# Reading a nanobody interface with a DUF4159 protein

The target is a bacterial DUF4159 domain-containing protein.

Target sequence: MLQGKRIISRRRFISLGLGLAAGVLFPSFKSPLSASFPQFFFTQIKYQGGEWDPNPQLLDSLMEELDLRTSIRGKKERRIITLSDPDLFFCPLLYMAGKYEFDPFTPKEKETLKRFLTYGGFLLAEDTMGVKGFGFDKSFRREINQIFPNQELTRLPPDHSVYRSFYLMETLGGRQRVNPYLEGITVDQWTPVIYSQNDLSGAWARDRFGKWINPCVPGGEPQRSSALKAGINIIVYSLASDYKKDLVHHPFIKRRLNL

Starting nanobody, numbered sequentially: EVQLVESGGGLVQPGGSLRLSCAASRFIGIILEMYWVRQAPGKGLEWVSEIDRDSGDTKYPDSVKGRFTISRDNAKNTLYLQMNSLRPEDTAVYYCAADVFVIGPLGAQLILYRGQGTLVTVSS

The predicted pose of the binder on its target:
Amino acid sequence: MLQGKRIISRRRFISLGLGLAAGVLFPSFKSPLSASFPQFFFTQIKYQGGEWDPNPQLLDSLMEELDLRTSIRGKKERRIITLSDPDLFFCPLLYMAGKYEFDPFTPKEKETLKRFLTYGGFLLAEDTMGVKGFGFDKSFRREINQIFPNQELTRLPPDHSVYRSFYLMETLGGRQRVNPYLEGITVDQWTPVIYSQNDLSGAWARDRFGKWINPCVPGGEPQRSSALKAGINIIVYSLASDYKKDLVHHPFIKRRLNL
Amino acid sequence: EVQLVESGGGLVQPGGSLRLSCAASRFIGIILEMYWVRQAPGKGLEWVSEIDRDSGDTKYPDSVKGRFTISRDNAKNTLYLQMNSLRPEDTAVYYCAADVFVIGPLGAQLILYRGQGTLVTVSS
């Protein structure tokens, strides 16, 4: 039922544009497939044994940028769930962050997260402390390796699609710049897990007066801009993952090339 | 916008081999699938091969299966077509094409781009 709803939503979403995109572009023609998105929900995982909400004021800036720059409409209220919540399968993107070590996921939670990520879901995880081998980093690498024992969490290559999904990214940082790159787990040339140690959400956070909570170090406001662009690019990448899963079941190529 | 540039065409004898390349320019969006198509003189477009970005799965029509091999170097955004055991009926302009996922004004858009083509002539 939950996977079926996502599949049905993606099929309805995609089919609105297929008729025009089936045309052949020759030479400068473009035949786009167009579809509207349902409202995007920023969904954050509440987990046990650490601090799961390091940047509770992360959302407004990111959703404002999404609404301003893209056709994606974002809800200005976070959805907070656990890995036991069956509604997680409606979420195209899950967010997980922290500073400290956290309790191991239960076997059921690991299975649920693996299933979610295998069937088109996406996880953005953040170590907001940014110290390799300690705290959140230690716990996250342990858990994700148990979920994907045959893939390693490694640096994404510079030409990875996430760096150009909406903005062409030239620099990367967050509240801090621990790494000038993102890490991820790639399965069959697709990356369902992206990991940052730069505290992107720390760069997004504004207080109730609209002021930035944190300075971005070392790069200042240009680095904050790159963090917001990274957030948008990651959201767009997660939506492409859902879209691609629908396309695997549709024999549309002959119609699109007019063959 | 994406620009696709084919190269590697030329004159070859029957039974020979050629390797075509297609380079994608710097672009915004996510390439999902890439294709080779061809157009023989006086004929319409014919699909020649397809590669799925996710799985790397390849597909071919019977006319080229076993002789042609599509491959892709994602790091270089380059598509290849290895053509072996070429026949006179393989004479055509060969185009590469790509489906690119973008977020446009009306939502998700899957845009099909096609290059200018490279001529392959198979003749004695």
């Amino acid at each position: 039922m939950l996977q079926g709803k996502r599949i049905i939503s993606r099929r309805r979403f995609i089919s609105l544009g297929l008729g025009l995109a089936a045309g052949v572009l020759f030479p400068s023609f473009k035949s786009p497939l167009s579809a509207s998105f349902p409202q995007f929900f920023f969904t954050q995982i509440k987990y046990q044994g650490g601090e799961w909400d390091p940047n509770p004021q992360l959302l407004d800036s990111l959703m404002e940028e999404l609404d301003l720059r893209t056709s994606i409409r974002g809800k200005k209220e976070r959805r907070i769930i656990t890995l036991s919540d069956p509604d997680l399968f409606f979420c195209p993107l899950l967010y997980m962050a922290g500073k400290y070590e956290f309790d191991p996921f239960t076997p059921k939670e690991k299975e649920t997260l693996k299933r979610f990520l295998t069937y088109g879901g996406f996880l953005l995880a953040e170590d907001t402390m940014g110290v390799k081998g300690f705290g959140f980093d230690k716990s996250f690498r342990r858990e994700i390796n148990q979920i994907f024992p045959n893939q390693e969490l490694t640096r994404l290559p510079p030409d990875h699609s996430v760096y150009r999904s909406f903005y062409l990214m030239e620099t990367l940082g967050g509240r801090q710049r621990v790494n000038p790159y993102l890490e991820g787990i790639t399965v069959d040339q697709w990356t369902p897990v992206i990991y940052s140690q730069n505290d992107l959400s720390g760069a997004w956070a504004r207080d109730r007066f609209g002021k930035w909570i944190n300075p971005c170090v070392p790069g200042g406001e240009p680095q904050r801009s790159s963090a917001l662009k990274a957030g948008i690019n990651i959201i767009v990448y997660s939506l492409a993952s859902d879209y691609k899963k629908d396309l695997v079941h549709h024999p549309f190529i002959k119609r699109r090339l007019n063959l | 916008e994406v620009q696709l540039v084919e190269s590697g065409g030329g004159l070859v004898q029957p039974g020979g081999s050629l390797r075509l390349s297609c380079a994608a320019s710097r672009f915004i969006g996510i390439i999902l699938e890439m294709y080779w198509v061809r157009q023989a003189p006086g004929k319409g477009l014919e699909w020649v091969s397809e590669i799925d970005r996710d799985s790397g799965d390849t597909k071919y029509p019977d006319s080229v299966k076993g002789r042609f091999t599509i491959s892709r170097d994602n790091a270089k955004n380059t598509l290849y077509l290895q053509m072996n055991s070429l026949r006179p009926e393989d004479t055509a302009v060969y185009y590469c094409a790509a489906d690119v996922f973008v977020i446009g004004p009306l939502g998700a858009q899957l845009i099909l781009y096609r290059g200018q083509g490279t001529l392959v002539t198979v003749s004695s």

All structures and effects on binding here are computed predictions, not measurements.

## The CDR1 and CDR3 loops

Problem: Binder I28 rests against target F166 and L168. True or false: the I28Y mutant is predicted to bind less tightly than the starting design, our first incumbent.

Solution: True, far less tightly. The mutant cannot be placed reliably, so perhaps tyrosine is too bulky here.

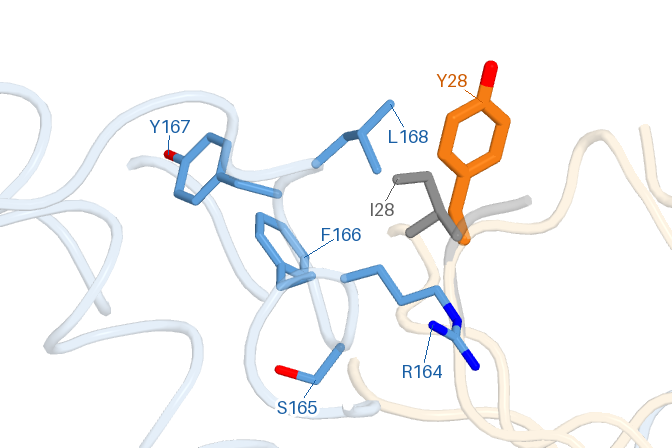
I28Y overlaid on the earlier pose near target F166 and L168, with the old side chain gray, the new one orange and target residues blue. These views use one predicted model apiece and draw its polar contacts as dashes; the text follows the consensus of the predictions, so the two can differ.

Problem: Binder D99 forms a salt bridge with target R256, and the backbone of binder G104 hydrogen-bonds to target S71. True or false: D99T with G104Y would favor predicted binding.

Solution: False; it would strongly disfavor it. No dependable pose emerges. Lost charge pairing, added bulk or both could be responsible.

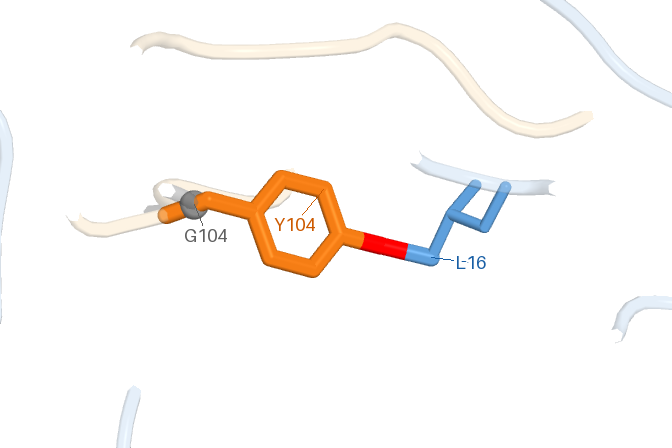
G104Y with target L16.

Problem: Binder I103 sits among target F37, I72, F166 and V236. Would swapping the incumbent for the I103V mutant improve predicted binding?

Solution: Yes, an improvement, and I103V is carried forward. Valine keeps the same partners while the pose shifts, bringing binder F101 against target F37 but costing contacts with target I253 and L257. The smaller side chain may seat the loop better.

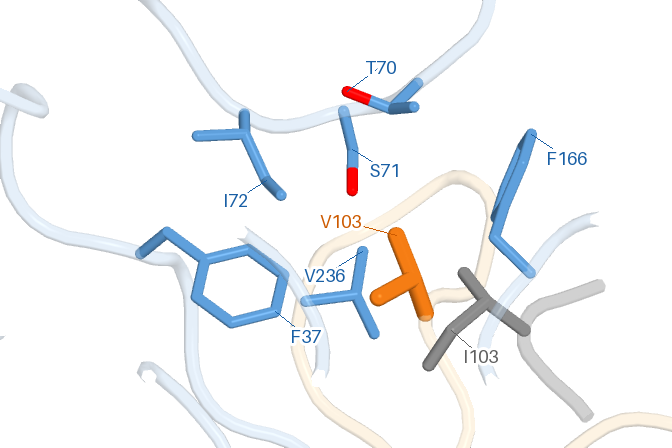
I103V among target F37, I72, F166 and V236.

Problem: Binder Q109 grazes target L33 and S34. True or false: the Q109E mutant is predicted to bind less tightly than the incumbent.

Solution: False; predicted binding is roughly equal, and the incumbent stays. Glutamate forms a salt bridge with target K30, but binder L110 loses contact with target L33, possibly cancelling the gain.

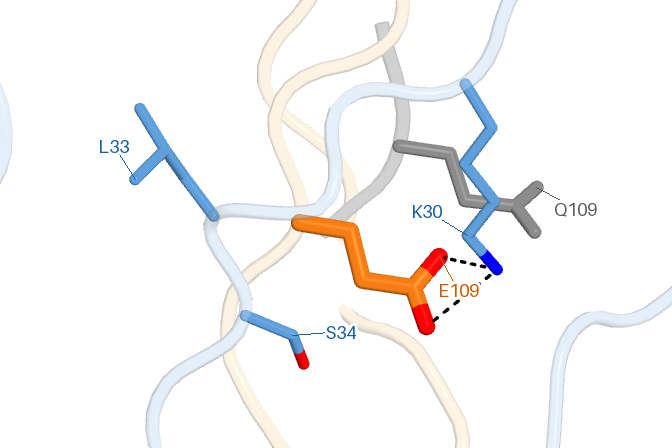
Q109E with target K30, L33 and S34.

Problem: Binder G29 shares a backbone hydrogen bond with target R164, and binder I30 touches target S161, S165, W190 and Y237. True or false: relative to the incumbent, G29F with I30F would favor binding.

Solution: False; the pair is predicted to disfavor it greatly. The pose becomes uncertain, plausibly because this close-fitting stretch cannot hold two added rings.

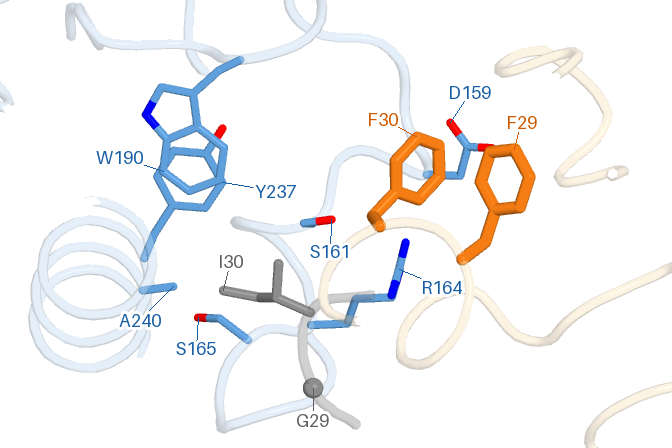
G29F and I30F overlaid on the earlier pose near target R164, W190 and Y237.

Problem: Binder F27 leans on target R164, while binder G104 hydrogen-bonds to target S71. Would adopting F27Y with G104S improve predicted binding?

Solution: No, a large setback, with no trustworthy pose. Serine may restrict a backbone shape that glycine allows, though this mutant cannot separate the two mutations.

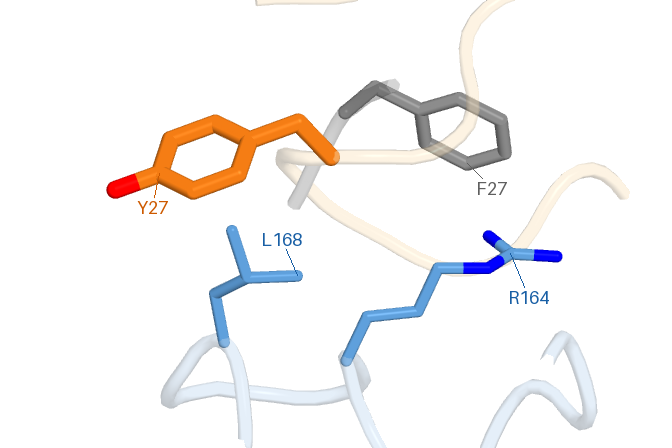
F27Y overlaid on the earlier pose beside target R164 and L168.

## Around target Y243 and K244

Problem: Binder F101 contacts target F37, A240 and Y243. True or false: the F101V mutant is expected to bind less tightly than the incumbent.

Solution: True, by a wide margin. Its placement is unreliable, but valine is probably too short to span this hydrophobic patch.

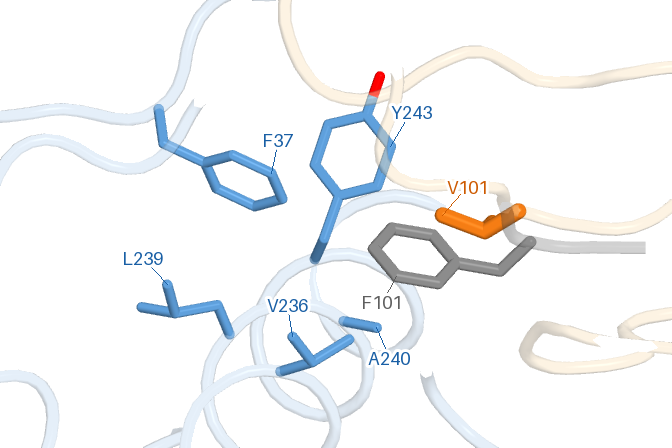
F101V with target F37, A240 and Y243.

Problem: Binder E33, initially salt-bridged to target K244, touches target K5 in the incumbent. True or false: E33F would favor predicted binding.

Solution: True, and the mutant becomes the incumbent. The ring lies against target K244, and in the shifted pose binder Y35 and W47 reach target I253 while binder L110 meets target Y243. Lysine has a long hydrocarbon stem, which may explain why a nonpolar partner suits it.

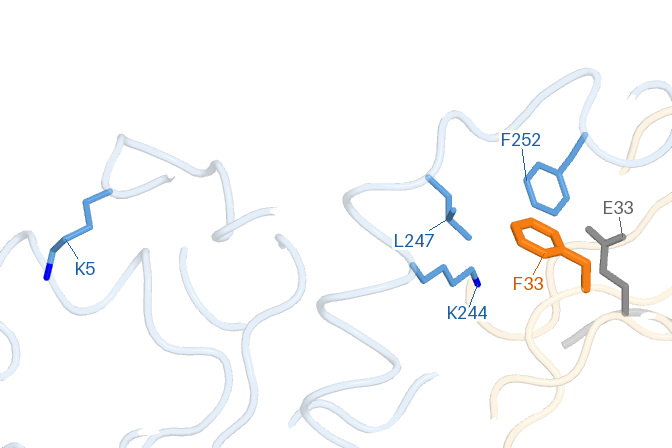
E33F with target K5, K244, L247 and F252.

## The CDR3 tip and the neighboring loops

Problem: Binder G104 holds target S71 through its backbone. Would G104Y alone improve on the incumbent's predicted binding?

Solution: No, a major setback. The pose shifts and binder A108 leaves target Y243, although hydrogen bonding to target S71 survives. Every mutant replacing this glycine has fared badly, suggesting that its small size or flexibility matters.

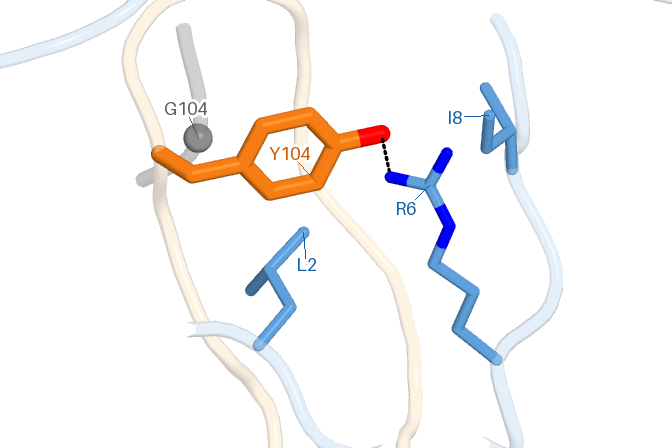
G104Y with target L2, R6 and I8.

Problem: Binder F33 lies against target K244, and binder L106 skims target A35, S36 and S71. True or false: the mutant with F33Q and L106F is predicted to bind less tightly than the incumbent.

Solution: True. Glutamine only brushes target L247, binder D54 loses a salt bridge to target K244, and binder F106 remains peripheral. Losing the ring at position 33 is a plausible cause, but it is not isolated.

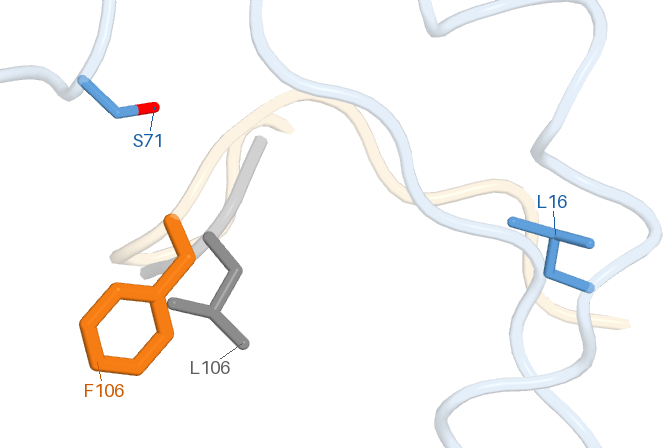
L106F with target L16 and S71.

Problem: Binder R53 lightly contacts target S161, D188 and Q189. Binder A108 touches target F37 and Y243 and shares a backbone hydrogen bond with target A35. True or false: R53V with A108I would favor binding.

Solution: False; predicted binding is essentially unaffected, so neither is kept. Valine makes little contact. Isoleucine meets target P38 and Y243 but loses the backbone bond, and binder F101 and V103 leave target F37. Gains and losses may balance.

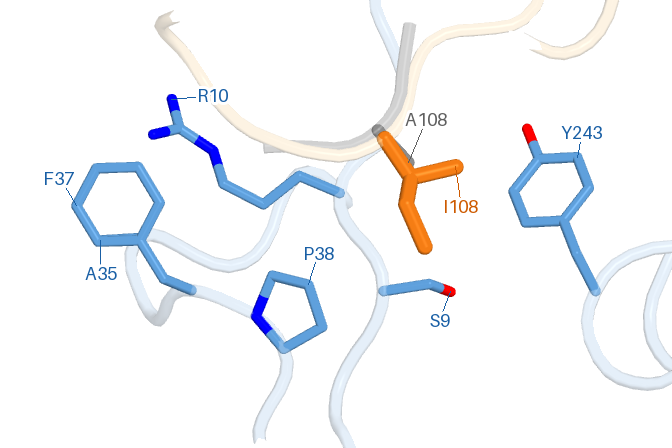
A108I with target A35, F37, P38 and Y243.

## Around target R164 and Q189

Problem: Binder F27 rests on target R164, and binder R53 grazes target S161, D188 and Q189. Would swapping the incumbent for the mutant with F27Y and R53T improve predicted binding?

Solution: Yes, and both mutations are carried forward. Tyrosine stays on target R164, while threonine just reaches target Q189 and K244. The gain may be indirect: binder W47 meets target P251, and binder E50 hydrogen-bonds to the backbone of target F252. Tyrosine's acceptance here also points to G104S as the earlier liability.

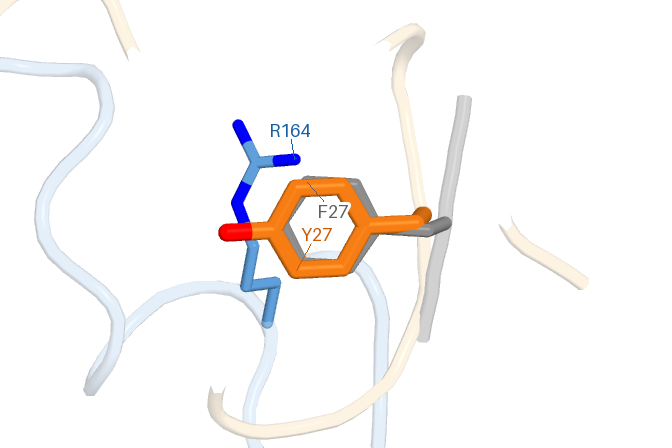
F27Y beside target R164.

Problem: Binder G29 pairs backbone to backbone with target R164. True or false: the G29S mutant is modelled to bind less tightly than the incumbent.

Solution: True, much less tightly, and without a credible pose. Even a small side chain may crowd this close approach or distort the loop.

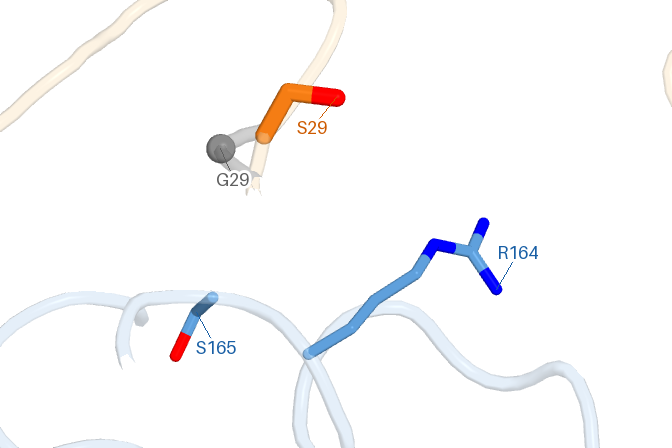
G29S with target R164 and S165.

Problem: Binder D54 touches target W190 and K244 and shares a backbone hydrogen bond with target Q189. Binder Q109 now contacts target P32. True or false: D54M with Q109E would favor predicted binding.

Solution: True, and both join the incumbent. Methionine keeps aspartate's contacts and adds target S241, while glutamate merely skims target L33 and S34. Q109E alone was neutral in an earlier background, so methionine's nonpolar packing is the likelier, though unproven, explanation.

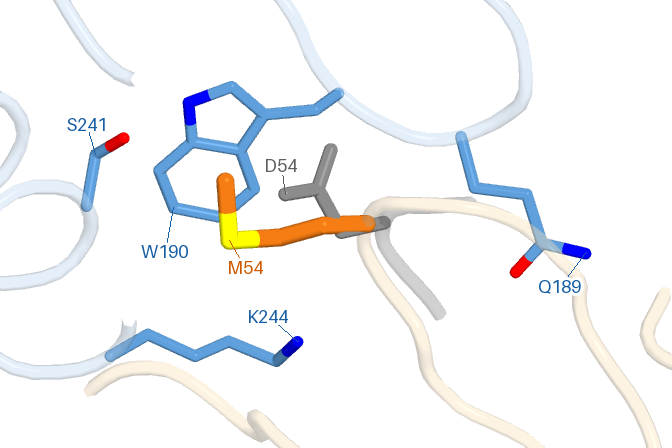
D54M with target Q189, W190, S241 and K244.

## Around target I253 and F37

Problem: Binder Y35 contacts target I253, while binder A108 meets target A35, F37 and Y243. Would adopting Y35V with A108V improve predicted binding?

Solution: No, a setback. Binder V35 scarcely reaches target I253, binder V108 retains only target Y243, and binder W47 and E50 lose contact with target P251. Shrinking one side chain while enlarging the other may unseat this face.

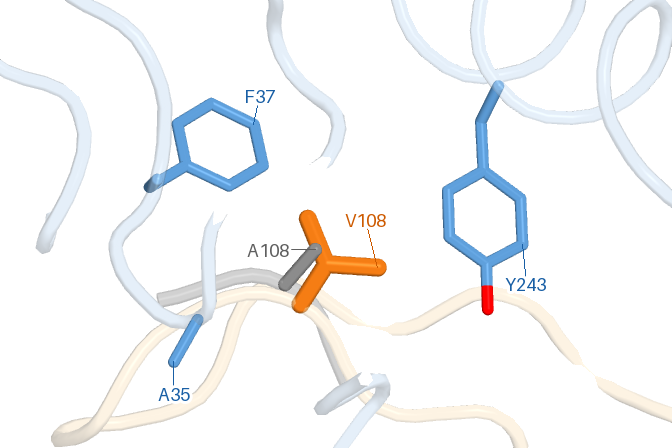
A108V with target A35, F37 and Y243.

## The whole interface

The best design carries F27Y, E33F, R53T, D54M, I103V and Q109E, and is predicted to bind far better than the start.

Final sequence: EVQLVESGGGLVQPGGSLRLSCAASRYIGIILFMYWVRQAPGKGLEWVSEIDTMSGDTKYPDSVKGRFTISRDNAKNTLYLQMNSLRPEDTAVYYCAADVFVVGPLGAELILYRGQGTLVTVSS

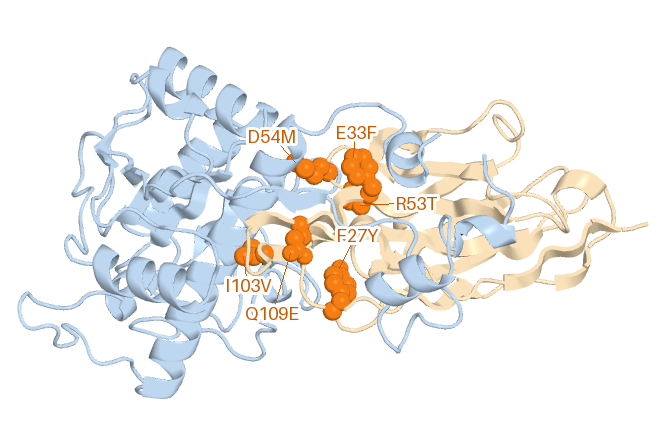
The final complex, with the target pale blue, the binder pale orange and side chains that differ from the start as orange spheres.

The predictions favor a closely fitted hydrophobic CDR3, with an aromatic ring at binder position 101 against target F37 and Y243, and a compact valine at 103 beside target I72 and F166. Around target K244 they favor binder F33 and probably M54, alongside a salt bridge from binder D52. The best design also retains binder I28 and I30, binder Y35 against target I253, and the salt bridge from binder D99 to target R256.

Binder positions 53 and 109 appear tolerant. The predictions argue against replacing binder glycines 29 and 104, putting a bulky ring at 28, or shrinking F101.